Interviewer: A leucine on one strand of our target, a gp53-like domain-containing protein from Enterobacterales, meets both the framework and the CDR3 loop of a nanobody binder.

The target is: MMPVSRYLFIFLNVGLRDAVTGTESMLRIPAFINGQPGTYVIQTQTLTSNTSSGLIVFPEAFNNKCMIIIAVDYASAAVDNSRVRFNIPTKSQCEWFGQTMSVNPTPVSPSSWAWMAIGY

The starting nanobody is: EVQLVESGGGLVQAGGSLRLFCAASGFTVSTSNIAWLRQAPGKRREWVALITKGGTTDYAKSVKDRFTISRDNAKNTVSLQMNSLKPEDTAIYFCAKVDPRTNSNSGSWGQGTQVTVSS

Predicted starting complex, target first:
Amino acid sequence: MMPVSRYLFIFLNVGLRDAVTGTESMLRIPAFINGQPGTYVIQTQTLTSNTSSGLIVFPEAFNNKCMIIIAVDYASAAVDNSRVRFNIPTKSQCEWFGQTMSVNPTPVSPSSWAWMAIGY
Amino acid sequence: EVQLVESGGGLVQAGGSLRLFCAASGFTVSTSNIAWLRQAPGKRREWVALITKGGTTDYAKSVKDRFTISRDNAKNTVSLQMNSLKPEDTAIYFCAKVDPRTNSNSGSWGQGTQVTVSS
């Protein structure tokens, strides 16, 4: 009968020593993706924008694809009603559009906001 | 005083090729994210191609496998090789430096370079 410590060493040898790693803006999660060894990457950025649109260039391009990107708008006042929408991302970039939260949206600078993208 | 000047546009028949150039001054292209964008008559400006400071290239779906972005660090230029051109590629083409702090395009909205693809 193998002791519990041998099972822990097996986990390390099959890739658990490639544990989750990260920085304040990036998280790497080793995984099997579609049956193959790989890494999910989560990237974030908090930023200030003076334009109503632009291009996010990911700090690290995903090897294969960006699965999803989401945005958070940091309102500086209760009447700040803007949102950020995205075009379909690629592995390295995503176009973004700031607009008013109204029935007839118009372009607006989001000012302070953040995004998070998940991919592999 | 970031400046980007586009050139190389012209008139070409469908199926033809053109090479666009983007000459940069006030910054180094090898350590920058550089994008090509285009604006067709009556349409919004749209992203076309990107080369990152790390050397990764990426393309809009409509131009993938036909366009190639590259940079020449010695000349401090970025180029866009456009092959198998289609009438829908007709637009004014702009290059831009993407500021990593704001993710805004900067320094690029001069006159651009006109590409016209006749059918």

How should we read the comparisons?

Designer: Every structure and binding outcome here is computed, not measured. Numbering is sequential along each chain, without an antibody scheme, making that leucine target L55. Each round edits the incumbent, the best binder so far, and edits carry forward only if the variant replaces it.

Interviewer: In the binder's CDR2, L50 rests against target V57, S92 and Q93, while Y59 grazes target T90. Tell me whether L50→V with Y59→E affects binding.

Designer: It seems to: predicted binding weakens greatly, and no reliable pose emerges. Valine may be too short to reach leucine's partners, but the new charge could also be responsible.

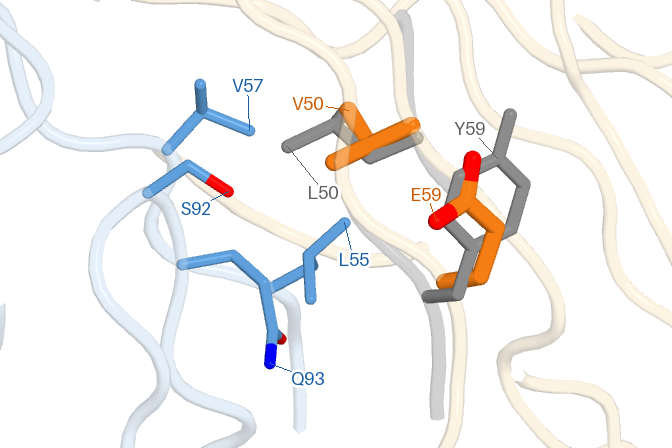
L50→V and Y59→E appear with old side chains in gray, new ones in orange, and target L55, V57, S92 and Q93 in blue. In every panel, a dashed line is a polar contact in that particular model; some don't hold up in repeat predictions, and the text doesn't count them.

Interviewer: D58, also in CDR2, sits against target T90 and S92, hydrogen-bonding to both side chains and the S92 backbone. Is D58→Q an upgrade or a downgrade?

Designer: A large predicted downgrade, with no dependable placement. Glutamine is longer and uncharged, so it probably cannot reproduce aspartate's compact set of bonds.

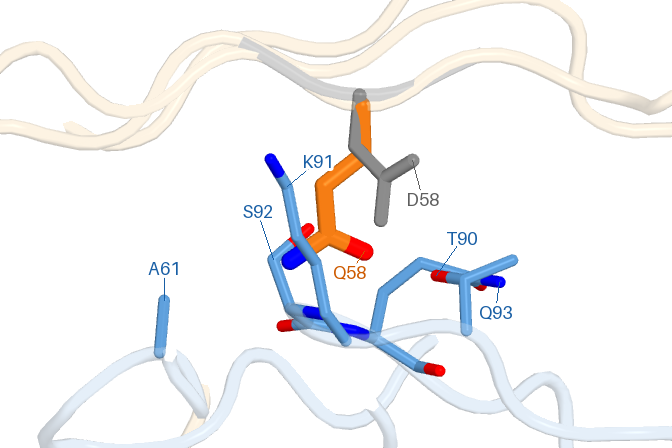
D58→Q is overlaid on the earlier pose, near target T90, K91 and S92.

Interviewer: Suppose someone swaps in D58→W at those same target hydroxyls. Would that be an upgrade?

Designer: No, a steep downgrade in the predictions, without a trustworthy pose. Tryptophan's bulky ring lacks the oxygens that accept those hydrogen bonds, a likely cause.

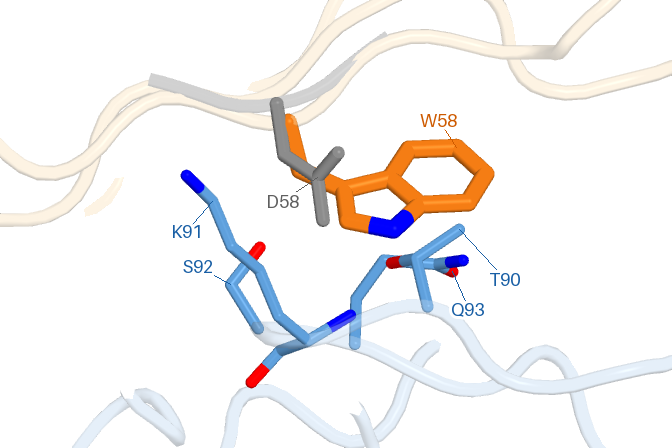
D58→W is overlaid on the earlier pose, beside target T90 through Q93.

Interviewer: In CDR3, P100's backbone hydrogen-bonds to target Q45. N103 also bonds to Q45, touches target I56, and makes backbone bonds to target L55 and W96. Is P100→T with N103→G worse than the incumbent?

Designer: No, it is predicted to be better, and becomes the incumbent. The backbone bonds survive without asparagine's side-chain contacts. Binder R44 gains a salt bridge to target E95 and contact with F97, while binder S104 meets target T51. The loop may settle more easily, though neither edit can be credited alone.

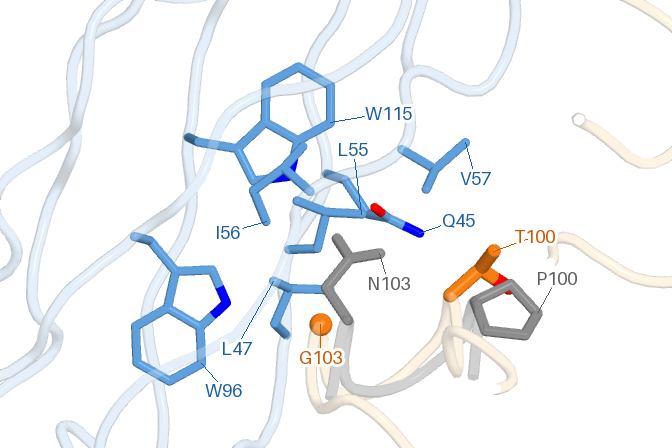
P100→T and N103→G are shown with target Q45, L55, I56 and W96.

Interviewer: D58 still holds target T90 and S92, while R101 in CDR3 skims target T46, L47 and T48. Does D58→S with R101→S do anything to binding?

Designer: Yes, it sharply weakens predicted binding, leaving no convincing pose. Given the earlier single edits, losing aspartate is the likelier cause.

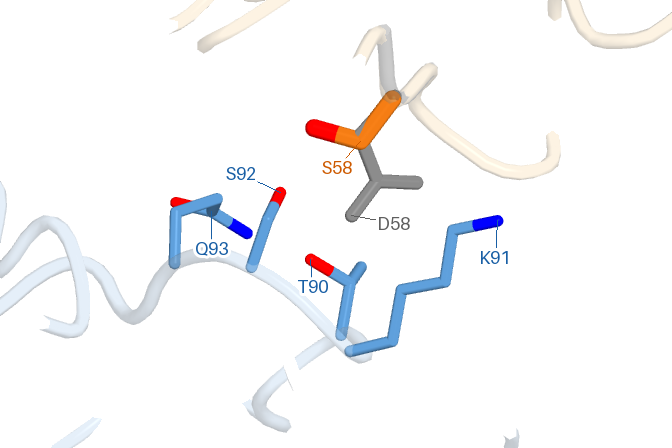
D58→S is laid onto the earlier pose, near target T90 through Q93.

Interviewer: In CDR3, V98 nestles against target L55 and V57, and G103 has its backbone bonds to target L55 and W96. Tell me whether V98→D with G103→W affects binding.

Designer: It seems to: modelled binding weakens. D98 finds no lasting contact, W103 leans on target L55 without those backbone bonds, and binder T102 loses its bond to target S49. Charge beside a hydrophobic patch and bulk in a close-fitting loop could each hurt.

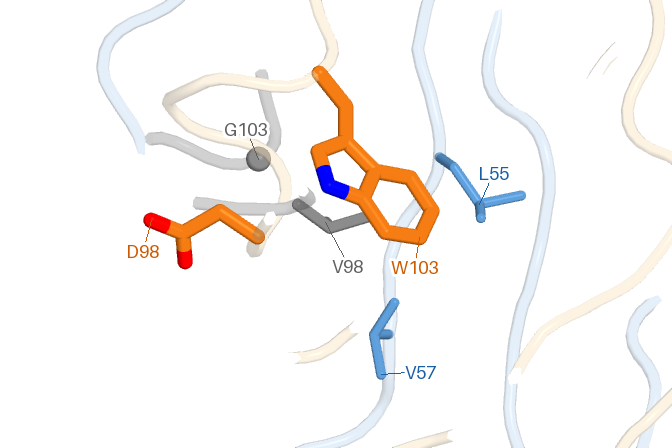
V98→D and G103→W appear by target L55 and V57, with the old binder laid onto the new pose.

Interviewer: L50 lies against target V57, S92 and Q93, and R101 brushes target T46 through T48. Is L50→V with R101→I an upgrade or a downgrade?

Designer: A large computed downgrade. V50 only just reaches those partners, and I101 merely grazes target L47 and T48. Both valine variants fare badly, suggesting leucine's reach matters, although neither isolates it.

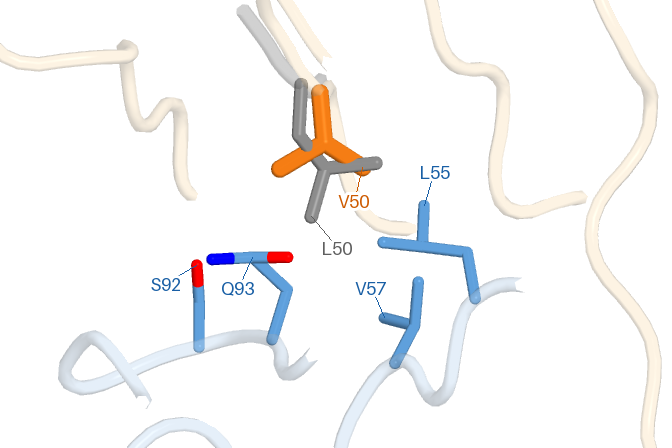
L50→V is shown with target L55, V57, S92 and Q93.

Interviewer: In CDR2, G54 has no stable contact, and T56 lightly touches target A61, K91 and S92. Would swapping in G54→K and T56→V be an upgrade?

Designer: Yes, a predicted upgrade, and both join the incumbent. K54 hydrogen-bonds to the backbone of target P59, and V56 settles against target A61. Lysine's reach, valine's nonpolar fit to alanine, or both may explain it.

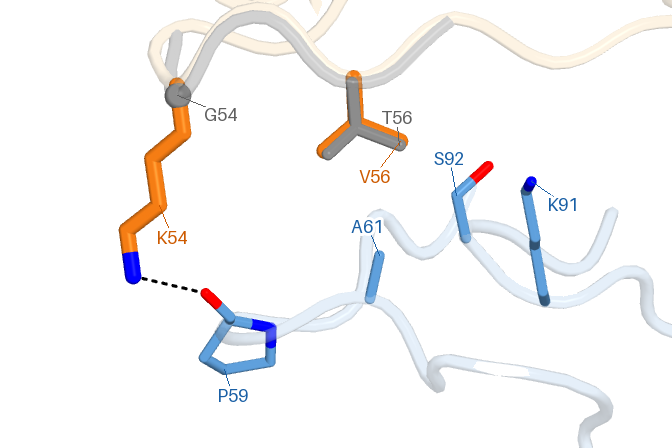
G54→K and T56→V are shown with target P59, A61, K91 and S92.

Interviewer: T57 in CDR2 grazes target K91, as R101 does target L47 and T48. Is T57→K with R101→N worse than the incumbent?

Designer: No, it is predicted to be about equivalent, so the incumbent stays. K57 remains peripheral, and N101 adds a backbone-to-backbone bond with target T48, apparently without net benefit.

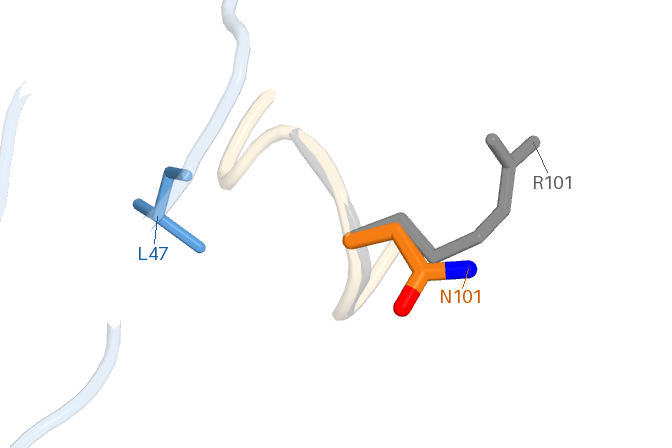
R101→N is shown beside target L47.

Interviewer: A35 in CDR1 just reaches target L55, and L50 presses on target V57 and Q93. Does A35→P with L50→P do anything to binding?

Designer: Yes, it severely weakens expected binding, and the pose is uncertain. Proline restricts the backbone and removes its amide hydrogen, so either edit might distort the nanobody's strands.

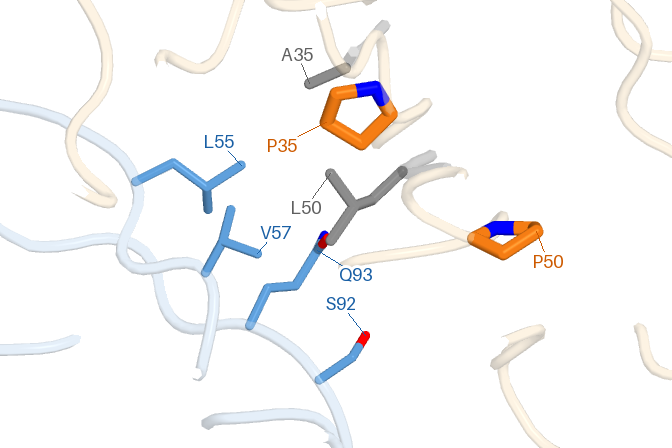
A35→P and L50→P are shown with target L55, V57, S92 and Q93.

Interviewer: Back to D58 and its bonds to target T90 and S92. Tell me whether D58→Y affects binding.

Designer: It seems to: computed binding is far weaker, with no credible pose. Tyrosine has a hydroxyl, but its ring presumably holds it too far out to substitute.

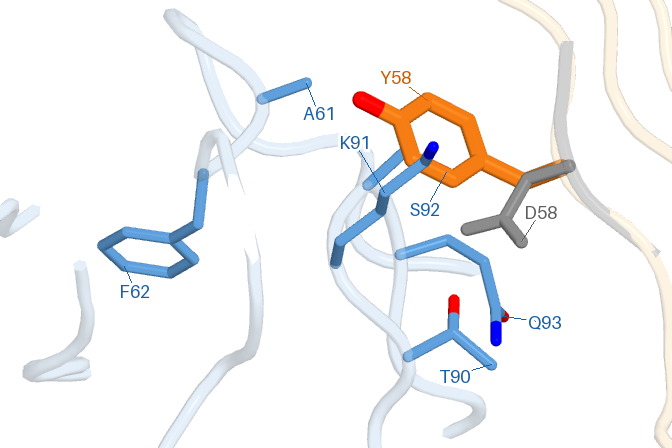
D58→Y is overlaid on the earlier pose, among target A61, F62, T90 and S92.

Interviewer: R101 skims target L47 and T48, while G103 bonds through its backbone to target L55 and W96. Is R101→F with G103→R an upgrade or a downgrade?

Designer: A predicted downgrade. F101 meets target Q45, and R103 trades the backbone bonds for contact with target T48, S49 and N50. Binder W47, K54 and T102 lose their bonds to target E95, P59 and S49, respectively. As with tryptophan, bulk at 103 may shift the binder.

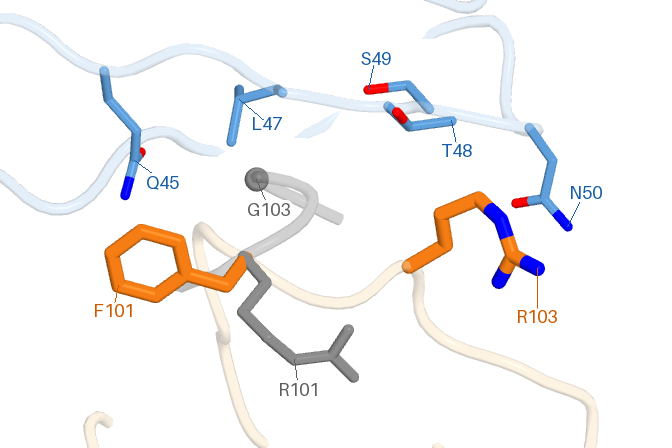
R101→F and G103→R appear near target Q45, T48, S49 and N50, with the old binder laid onto the new pose.

Interviewer: V56 contacts target A61, and D58 bonds to target T90 and S92. Suppose someone swaps in V56→H and D58→N. Would that be an upgrade?

Designer: No, a major predicted downgrade, without a reliable placement. Asparagine nearly matches aspartate's shape, hinting that the charge matters, though histidine may contribute too.

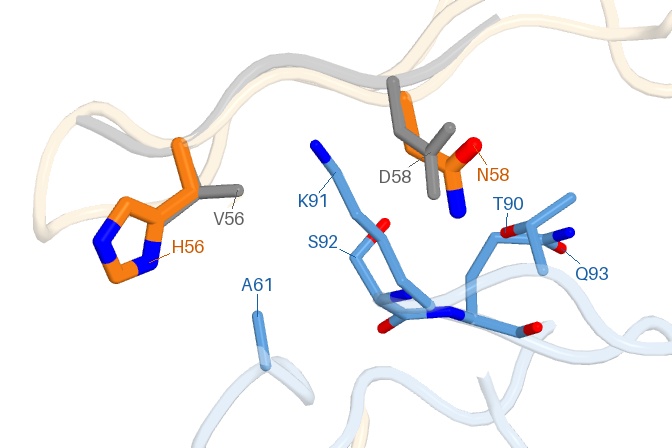
V56→H and D58→N are laid onto the earlier pose, near target A61, T90 and S92.

Interviewer: S104 in CDR3 touches and hydrogen-bonds to target T51. Is S104→T worse than the incumbent?

Designer: No, it is modelled as roughly equivalent, and serine stays. T104 keeps the contact but not the bond, and binder K54 loses its bond to target P59. Perhaps neither bond is decisive.

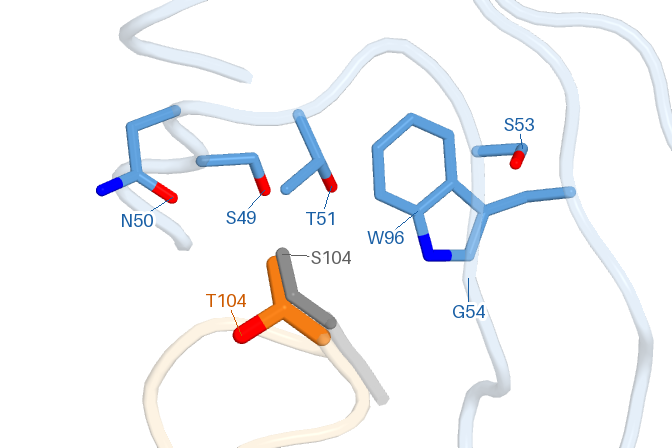
S104→T is shown with target S49, T51, S53 and W96.

Interviewer: D58 has its bonds to target T90 and S92, and N105 in CDR3 brushes target G54 and L55. Does D58→P with N105→T do anything to binding?

Designer: Yes, it greatly weakens predicted binding, with no clear pose. Proline cannot replace aspartate's side-chain bonds, probably the main problem; threonine's own effect is unknown.

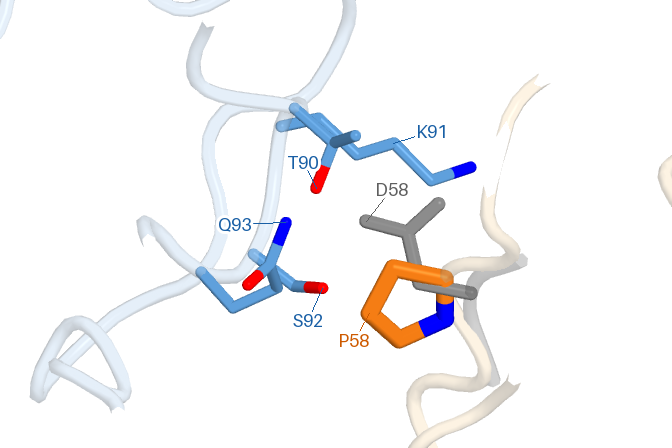
D58→P is overlaid on the earlier pose, beside target T90 through Q93.

Interviewer: With N105 only grazing target G54 and L55, tell me whether N105→Y affects binding.

Designer: It seems to: predicted binding improves, making this the incumbent. Y105 lies against both residues. Glycine leaves the target's strand exposed, which plausibly suits a flat ring that also covers the neighboring leucine.

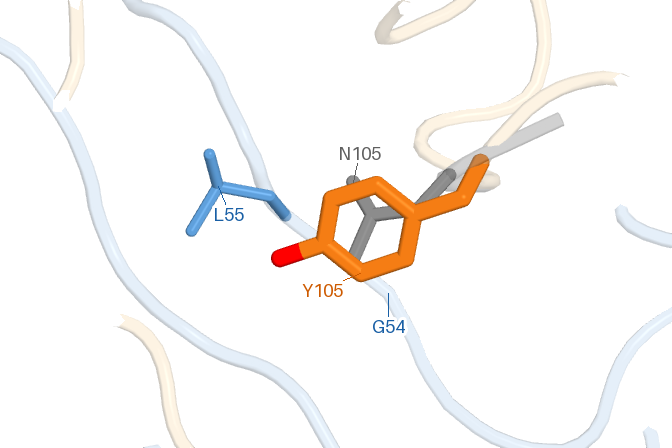
N105→Y is shown with target G54 and L55.

Interviewer: Which design ranks best overall?

Designer: The one carrying G54→K, T56→V, P100→T, N103→G and N105→Y. It is predicted to bind far better than the start, with a confidently modelled interface.

Its sequence is: EVQLVESGGGLVQAGGSLRLFCAASGFTVSTSNIAWLRQAPGKRREWVALITKKGVTDYAKSVKDRFTISRDNAKNTVSLQMNSLKPEDTAIYFCAKVDTRTGSYSGSWGQGTQVTVSS

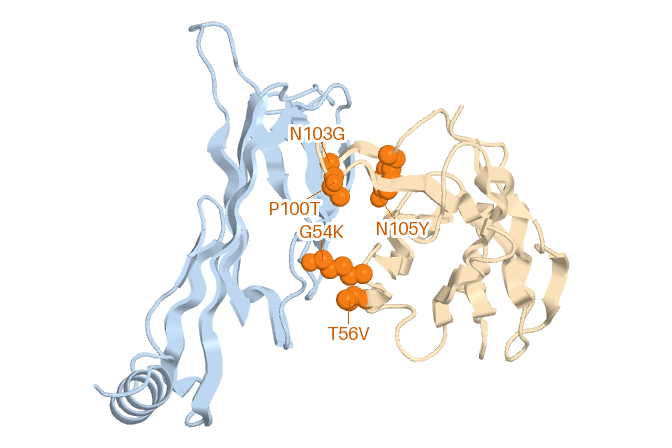
The final complex shows the target in pale blue, the binder in pale orange, and side chains differing from the start as orange spheres.

Interviewer: So what does this target want from a binder?

Designer: Most clearly, the predictions favor aspartate at binder position 58, facing target T90 and S92; every variant replacing it ranks far worse. They also favor hydrophobic cover over target L55 and V57, supplied by binder L50, V98 and Y105, with the tyrosine's benefit shown on its own. Binder N33, R44 and W47 make contacts too, but are never varied.

In CDR3, they favor T100 paired with G103, keeping backbone bonds to target Q45, L55 and W96. In CDR2, they favor long K54 paired with nonpolar V56, near target P59 and A61. Binder positions 57, 101 and 104 appear to tolerate some change. On the less certain evidence of paired edits, they argue against shortening L50, proline at 35 or 50, negative charge at 98, and bulk at 103.